# Reading a binder against a uracil-DNA glycosylase-like domain

## The target and its site

Our target is a uracil-DNA glycosylase-like domain-containing protein, perhaps one domain of the full chain. Glycosylases of this family are known for removing uracil from DNA.

Target sequence: MTKGNQAVRKSAIPPETDLEGHQWPNEVRFTPYWGDLYWGGTEGRRVLLLGESHYRREGTSDSLEVTRPFTQDHFREMALPVRNGRDGPFFKALDLILTGRQDYQLQDAAAAWRRVAFLNLSQAFAGSQANHRPRNQALRDGGDVLVRDILPVLRPDVVLVLGRTAWRFFSHGEPRPGLEPFIAQQVNRGAGKRRYIESREVWSLDYTGGSALMTWVYHPSWNVDTWQDRAGALRHLISFAKQC

The site mixes aromatic and basic side chains. Y55, H132, F169, Y218, H219 and W222 offer rings, while R57, R164, R168 and R195 bring positive charge. What should a binder place against them?

We begin with a 72-residue minibinder, a small protein with four helices.

Starting binder: MDKLNEYQKRIDKLYKNGNASFDELKDVVDEFISDVSEDPDKVDSISALLDYLDAEYDTDEVERVIDYVFED

A model of the two together, with the target as the first chain:
Amino acid sequence: MTKGNQAVRKSAIPPETDLEGHQWPNEVRFTPYWGDLYWGGTEGRRVLLLGESHYRREGTSDSLEVTRPFTQDHFREMALPVRNGRDGPFFKALDLILTGRQDYQLQDAAAAWRRVAFLNLSQAFAGSQANHRPRNQALRDGGDVLVRDILPVLRPDVVLVLGRTAWRFFSHGEPRPGLEPFIAQQVNRGAGKRRYIESREVWSLDYTGGSALMTWVYHPSWNVDTWQDRAGALRHLISFAKQC
Amino acid sequence: MDKLNEYQKRIDKLYKNGNASFDELKDVVDEFISDVSEDPDKVDSISALLDYLDAEYDTDEVERVIDYVFED
């Protein structure tokens, strides 16, 4: 229900809009998932996980009646200690990133999901026609909607962008000088050639009424076994957000 | 996701004795996209394969393939 910031608290707290009662503009076609402890945050900082796009098979309606609840319906069971079909690599990788532990139990993952929010960048389904991925313009437009219409309501302290595709098309924010980048631990793993995972610069993402620290990570699904780098990037952001 | 691992191995094989060409990479990526076209998680799967390419290999050919997938 409430927060580490409940209605009876007398200290300065953010205006806690009833997110379920908020009147979202029509451009927000998918409302975000948020956990019931979102305002209390993760280690006291509000975390938004930002993915790429939802997919629906050909013939699925894309009316607001369908899209508005879709993200919440898709993610709310992550905050439960019992899962019904949310066990693929994407969700397992996110559970590892949020808990930071290989040996987590489902109740640990559920507790972590209660404290974060999630939204995909695109405000349109991918593959609504014969296309297999979201249109570039839908990803760019989604960024404008996010910053204008969603971030002022969620007021995150931290945004973690999930995958280079979402990052490639998200044009908001700027590098934050003076904060050290996160450097992934992997140095040379490819067959026959040296490769490095790029450092993760810390970015500042301003929105009406606040700002977040932001970075990106490679897509959680590409190799669940390398989750430590992605969990490390999240912890890096939270650590800096706590200092600010 | 077994499909993703299979295609990652195919890409690794192309690089085993040298750099993969754009056409070789494009063919593998196109085949993967076709193979996952009916999977409910295809968007995540495609993005994951592209991120694998970007993370594991640093060649102009990889960037060209990624740009090809993102053509409007």

In its modelled pose, helix 3 lies across the target's Y218, H219 and W222, and the end of helix 4 reaches R168 and F169. Every verdict on binding below is derived from scoring the interfaces of predicted structures, so structures and outcomes alike are computed, not measured.

Each variant is compared with the working design, which is the starting binder for now. A variant takes over that role only if it is predicted to bind better.

## Helix 3 and the chain's end

Problem: Take A55Q with E71Q. Binder residue A55, on helix 3, packs against the target's Y218 and W222; E71, near the chain's end, only grazes N136. Does the pair help or hurt predicted binding?

Solution: It hurts, by a large margin. The model no longer settles on a placement for either new side chain. Glutamine is larger and more polar than alanine, which may suit the space by Y218 and W222 poorly, but the two changes can't be separated.

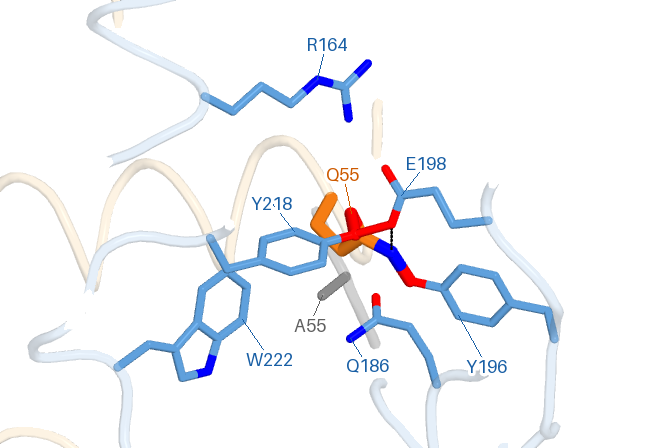
A55Q in close-up, with the old side chain in gray, the new one in orange, and target residues including Y218 and W222 in blue. These views use one predicted model apiece and draw its polar contacts as dashes; the discussion ignores those that don't recur across predictions.

Problem: Now E38R with E71F. E38, on helix 2, lightly touches the target's R57, and E71 again just reaches N136. Is predicted binding worse or better?

Solution: Much worse, and the binder has no dependable modelled position. E38R swaps a negative charge for a positive one near R57, so repulsion may contribute. E71F came along too, so the blame stays shared.

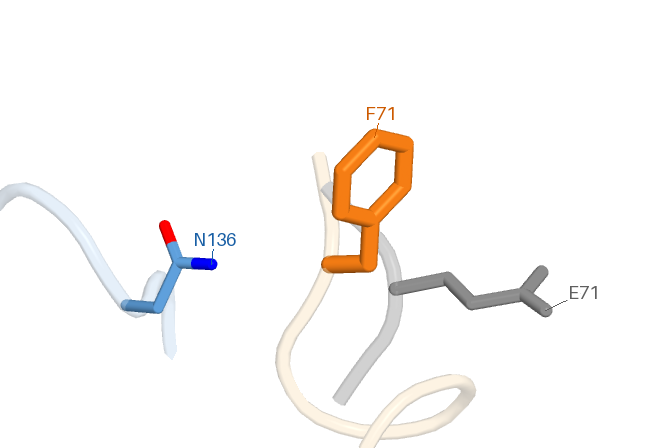
E71F in close-up beside the target's N136.

Problem: V69A trims a side chain on helix 4 that makes slight contact with the target's R133. What consequence would you predict for target engagement?

Solution: Probably weaker engagement. A69 has no lasting contact with the target. Elsewhere, Y52 gains a hydrogen bond to K193 and E56 packs on the same lysine, yet this doesn't compensate. Alanine's smaller nonpolar surface may matter, though so faint a lost contact explains little.

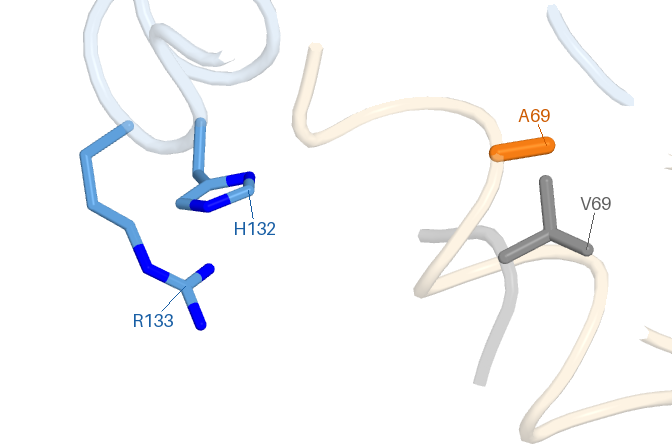
V69A in close-up, with the target's H132 and R133.

Problem: I46E and D51P both fall on helix 3. I46 packs on the target's H132. D51 packs on R164, Y218 and H219, and its side chain hydrogen-bonds to the backbone of R164 and H219. Stronger binder, weaker binder, or no change?

Solution: Weaker binder, by a wide predicted margin, with no reliable pose to inspect. Proline's nonpolar side chain can't replace the hydrogen bonds of aspartate, which is a likely part of the loss. I46E may add to it; the pair doesn't tell us.

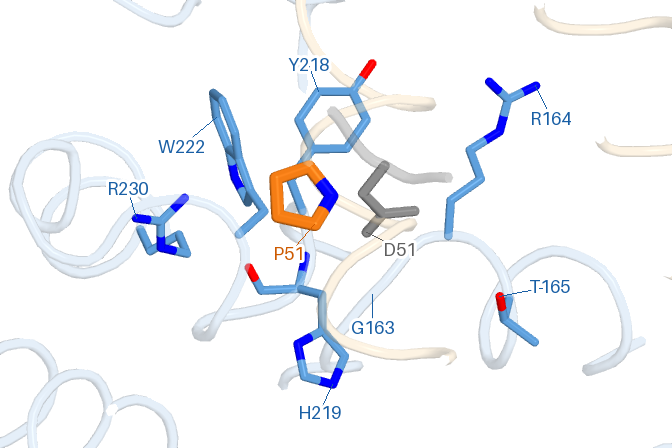
D51P in close-up, the variant laid onto the earlier design's pose, with target residues including R164, Y218 and H219.

## Helix 3 and the loop after it

Problem: A48E puts a long, charged side chain where the binder's small A48 packs on the target's S221 and W222. Is that good or bad news for binding?

Solution: Bad news: predicted binding drops. E48 packs on H219 and S221 and hydrogen-bonds to S221, but the whole pose shifts. I46 gains contacts with Y55, and E63 a salt bridge with R168. In exchange, K42 leaves H132, D51 stops packing on R164 and F70 leaves R133. The larger side chain probably forces this rearrangement.

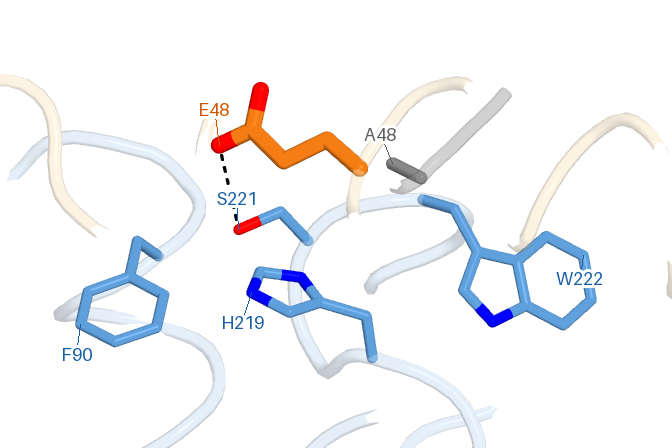
A48E in close-up, with the target's F90, H219, S221 and W222.

Problem: Return to A55, still packed on the target's Y218 and W222, and try A55W alone. Would an aromatic residue among aromatics help or hurt?

Solution: It hurts badly in the prediction, and W55 finds no trustworthy placement. Tryptophan is far bulkier than alanine, so there is probably too little room. That reading also fits the earlier pair containing A55Q.

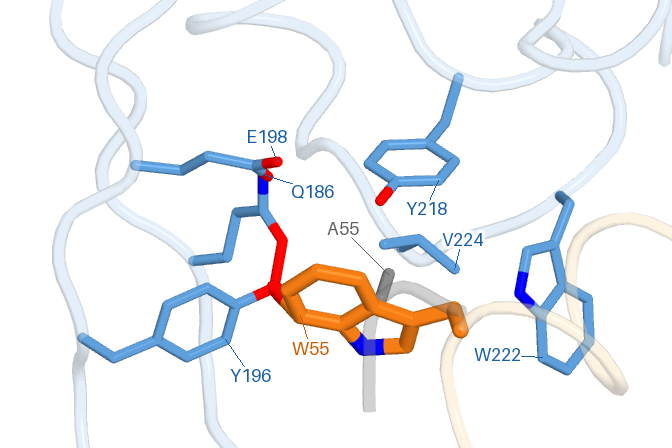
A55W in close-up, with target residues including Y218 and W222.

Problem: Y57R pairs with E71F. Y57, in the loop after helix 3, has no steady target contact, and E71 barely meets N136. Is predicted binding worse or better?

Solution: Far worse, again without a pose to rely on. The old contacts don't explain so large a fall. Y57R does add positive charge near an arginine-rich site, which may be unfavorable, but E71F could equally be involved.

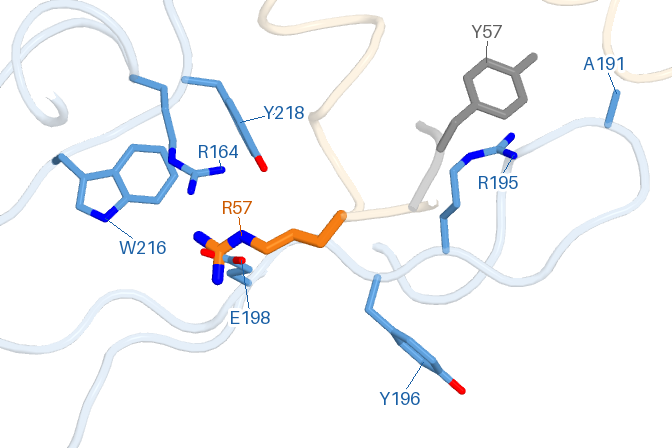
Y57R in close-up, the variant laid onto the earlier design's pose, with target residues including R164, R195 and Y218.

## Helix 2 beside Y55

Problem: S37M replaces a small polar residue on helix 2 that only brushes the target's Y55. What does this do to engagement?

Solution: Probably stronger engagement, so S37M is carried forward into the working design. M37 packs on Y55, A126, G127 and H132. L4 now meets S221, and V36 and P40 pack on Y55, while K42 loses Y55 and H132 and D44 loses its hydrogen bond to H219. Methionine's longer, nonpolar side chain likely suits this largely nonpolar patch.

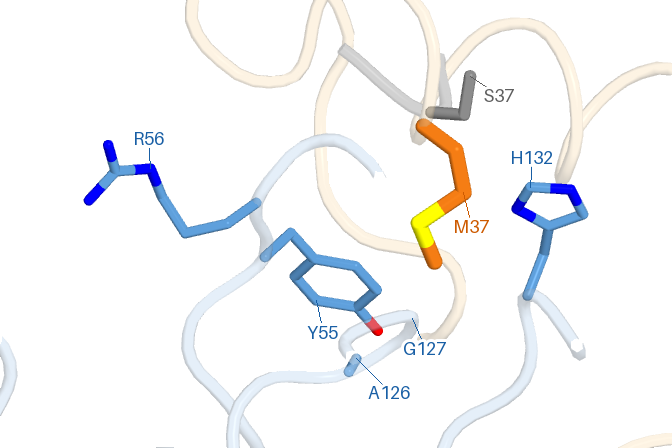
S37M in close-up, the old binder laid onto the new pose, with target residues including Y55, A126, G127 and H132.

Problem: Next, M37E with A48Y. M37 covers the target's Y55, A126, G127 and H132, and A48 now packs on H219. Which bin: stronger, weaker, or no change?

Solution: Weaker binder, with a large predicted loss and no settled pose. Charge replaces a nonpolar side chain at 37 while bulk replaces a small one at 48. Either could plausibly do harm, and nothing here separates them.

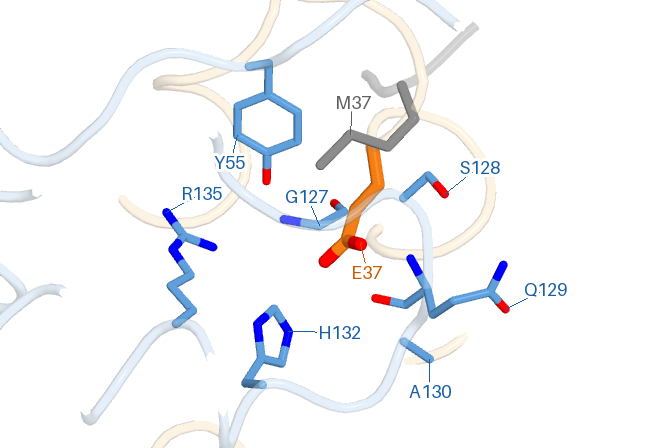
M37E in close-up, with target residues including Y55, G127 and H132.

## Helices 4, 3 and 2 around R164

Problem: I66E changes a helix 4 residue that packs on the target's R168. Is a new negative charge bad news?

Solution: No, it's neutral news: predicted binding is about the same, and the working design keeps I66. E66 forms a salt bridge with R164, but E63 loses its own with R168. D51 also trades packing on G163 for packing on W222. One attraction between opposite charges seems to replace another.

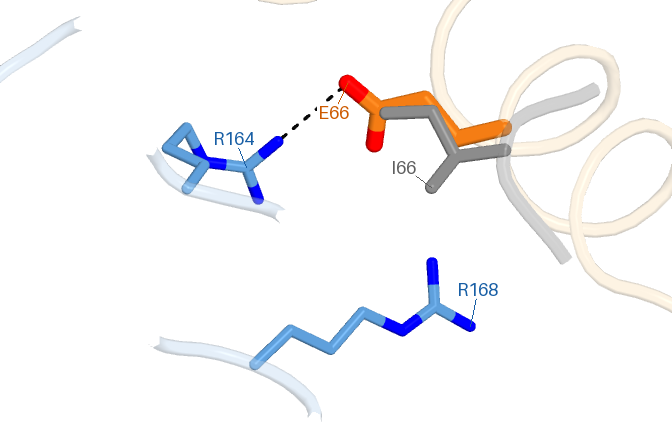
I66E in close-up, with the target's R164 and R168.

Problem: L50M and E56P are both on helix 3. L50 packs on the target's T165, and E56 on W222. Does the pair help or hurt?

Solution: It hurts, with a large predicted drop. M50 now scarcely meets T165, and P56 leaves W222 for a slight touch on R189. I33 gains packing on R133, but Q8 loses its hydrogen bond to the backbone of W222, and D54 its packing on Y218. Proline's compact side chain may cover W222 poorly, though L50M shares the result.

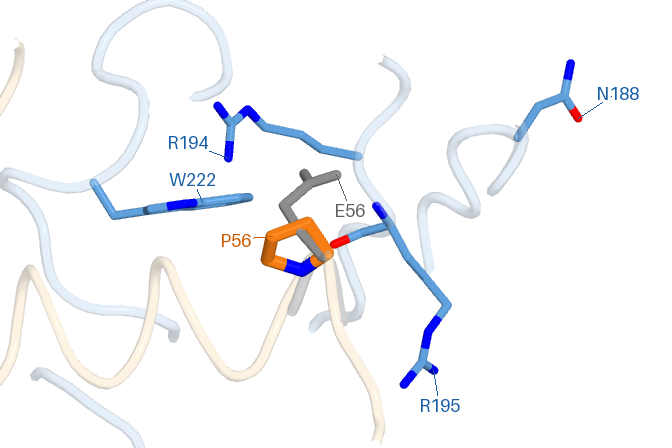
E56P in close-up, with target residues including R194, R195 and W222.

Problem: V36I and D51E look gentle. V36 packs on the target's Y55; D51 packs on G163, R164, Y218 and H219 and hydrogen-bonds to the backbone of R164 and H219. Is predicted binding worse or better?

Solution: Much worse. E51 keeps those contacts and adds a hydrogen bond to the backbone of T165, yet I36 barely meets Y55, M37 leaves A126 and G127, and L4 leaves S221. Both new side chains are slightly larger, which may disturb a close fit. The contacts only partly explain the size of the fall.

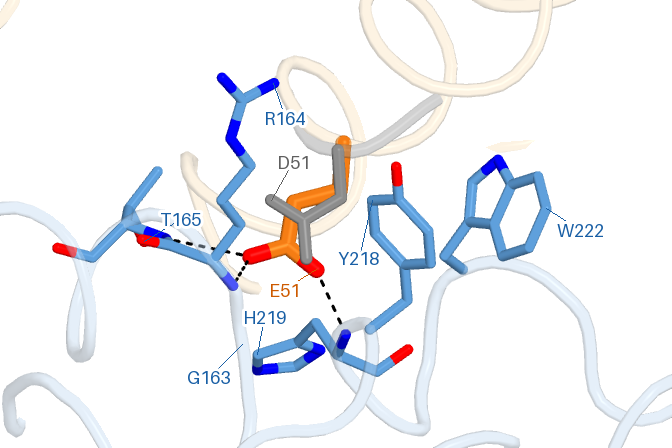
D51E in close-up, with target residues including G163, R164, Y218 and H219.

## The end of helix 4

Problem: F70Q alters a helix 4 residue that packs on the target's P134, L139, T165 and F169 and shares a backbone-to-backbone hydrogen bond with N136. What follows for engagement?

Solution: Probably much weaker engagement. Q70 keeps the backbone bond, adds another from its backbone to N136, and hydrogen-bonds to T165 and R168. Of the old packing, only F169 remains. D44, S45 and E63 also lose polar contacts with S221, H219 and R168. Losing a nonpolar aromatic ring is the likely cost.

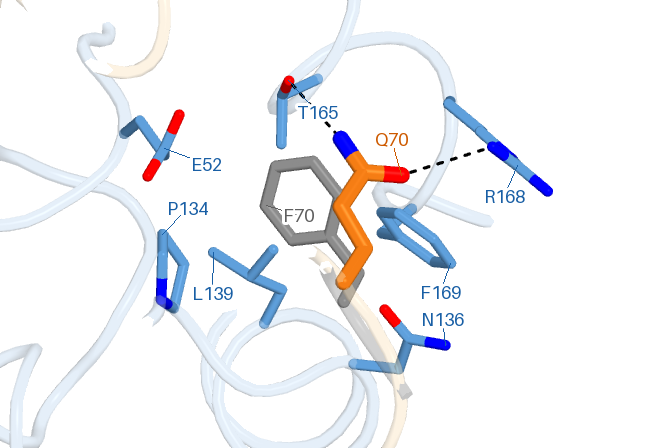
F70Q in close-up, with target residues including P134, N136, L139, T165 and F169.

Problem: Keep a ring but add a hydroxyl: F70Y, together with E56M. F70 has the contacts just described, and E56 packs on the target's W222. Stronger, weaker, or no change?

Solution: Stronger binder, by prediction, so both changes join S37M in the working design. Y70 keeps the packing and the backbone bond, and adds hydrogen bonds to E52 and T165. M56 still packs on W222. S47 moves from E52 and H219 to T165, and D54's backbone gains a hydrogen bond to R195. Tyrosine probably helps by combining a ring with a polar group, but E56M may share the credit.

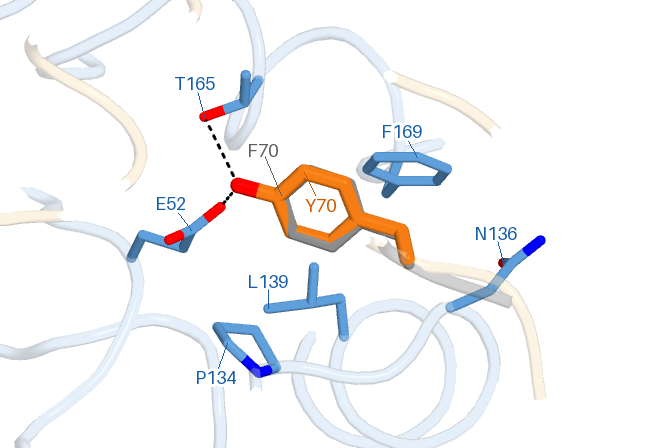
F70Y in close-up, with target residues including E52, L139, T165 and F169.

## Around W222

Problem: Q8N shortens a helix 1 side chain that hydrogen-bonds to the backbone of the target's W222. Bad news?

Solution: Neutral news: predicted binding hardly moves, and Q8 stays. N8 merely grazes W222, perhaps because it is shorter. L4 leaves S221 and M56 leaves W222, but M1 packs on P89 and E63 forms a salt bridge with R164, which may balance the account.

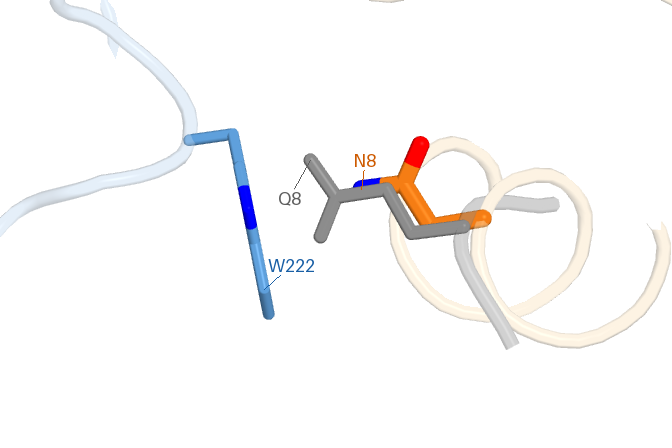
Q8N in close-up beside the target's W222.

Problem: Finally, Y52H with E63D. Y52, on helix 3, packs on the target's W222; E63, on helix 4, forms a salt bridge with R168. Does the pair help or hurt?

Solution: Neither, by prediction, so the working design is unchanged. H52 still packs on W222 and adds a hydrogen bond to it, and D63 keeps the salt bridge. Q8 and D54 lose hydrogen bonds to W222 and R195. Each change preserves the local character, a ring for a ring and an acid for an acid, which may be why little shifts.

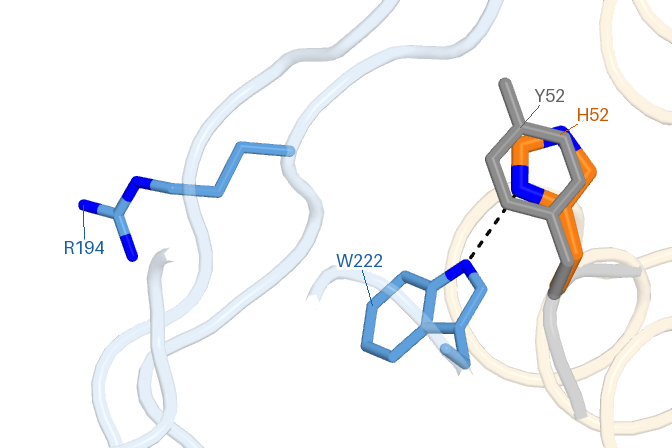
Y52H in close-up, with the target's R194 and W222.

## The whole interface

The best design overall is the starting binder with S37M, E56M and F70Y, and it is predicted to bind far better than the start.

Final binder: MDKLNEYQKRIDKLYKNGNASFDELKDVVDEFISDVMEDPDKVDSISALLDYLDAMYDTDEVERVIDYVYED

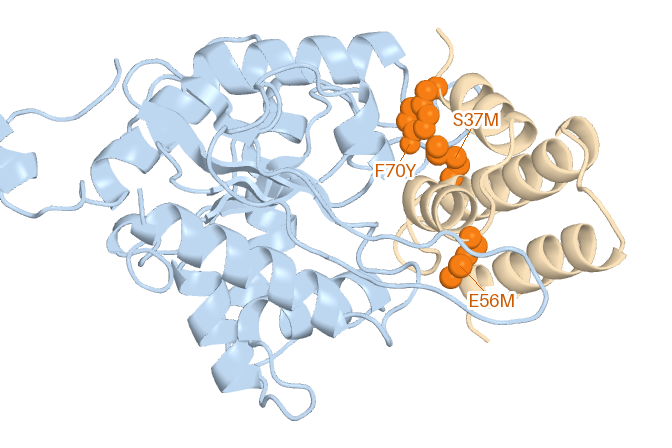
The whole final complex, target in pale blue and binder in pale orange, with the side chains that differ from the start, M37, M56 and Y70, as orange spheres.

## What this target wants from a binder

The predictions favor a helix 3 that sits close. Position 55 should stay small beside the target's Y218 and W222: tryptophan alone is costly there, and glutamine sits in a failed pair. Position 48 also favors alanine, since glutamate alone weakens predicted binding. D51 and D54 place acids by R164, and D51 looks sensitive, although its changes were only tried in company.

On helix 2, position 37 wants a long nonpolar side chain against Y55, A126 and G127. On helix 4, position 70 wants an aromatic ring. Glutamine fails there despite its hydrogen bonds, while tyrosine looks best, with E56M perhaps sharing the credit. V69 is also worth keeping. Acids at 63 and 67 suit R168, and D39 and D41 suit R57.

Some places are forgiving: Q8N, I66E, and Y52H with E63D leave the prediction about level. What should you avoid? Bulk at 55 and 48, and loss of the ring at 70. Be wary, too, of proline in helix 3 and of added positive charge near the target's arginines, though both warnings rest on paired changes.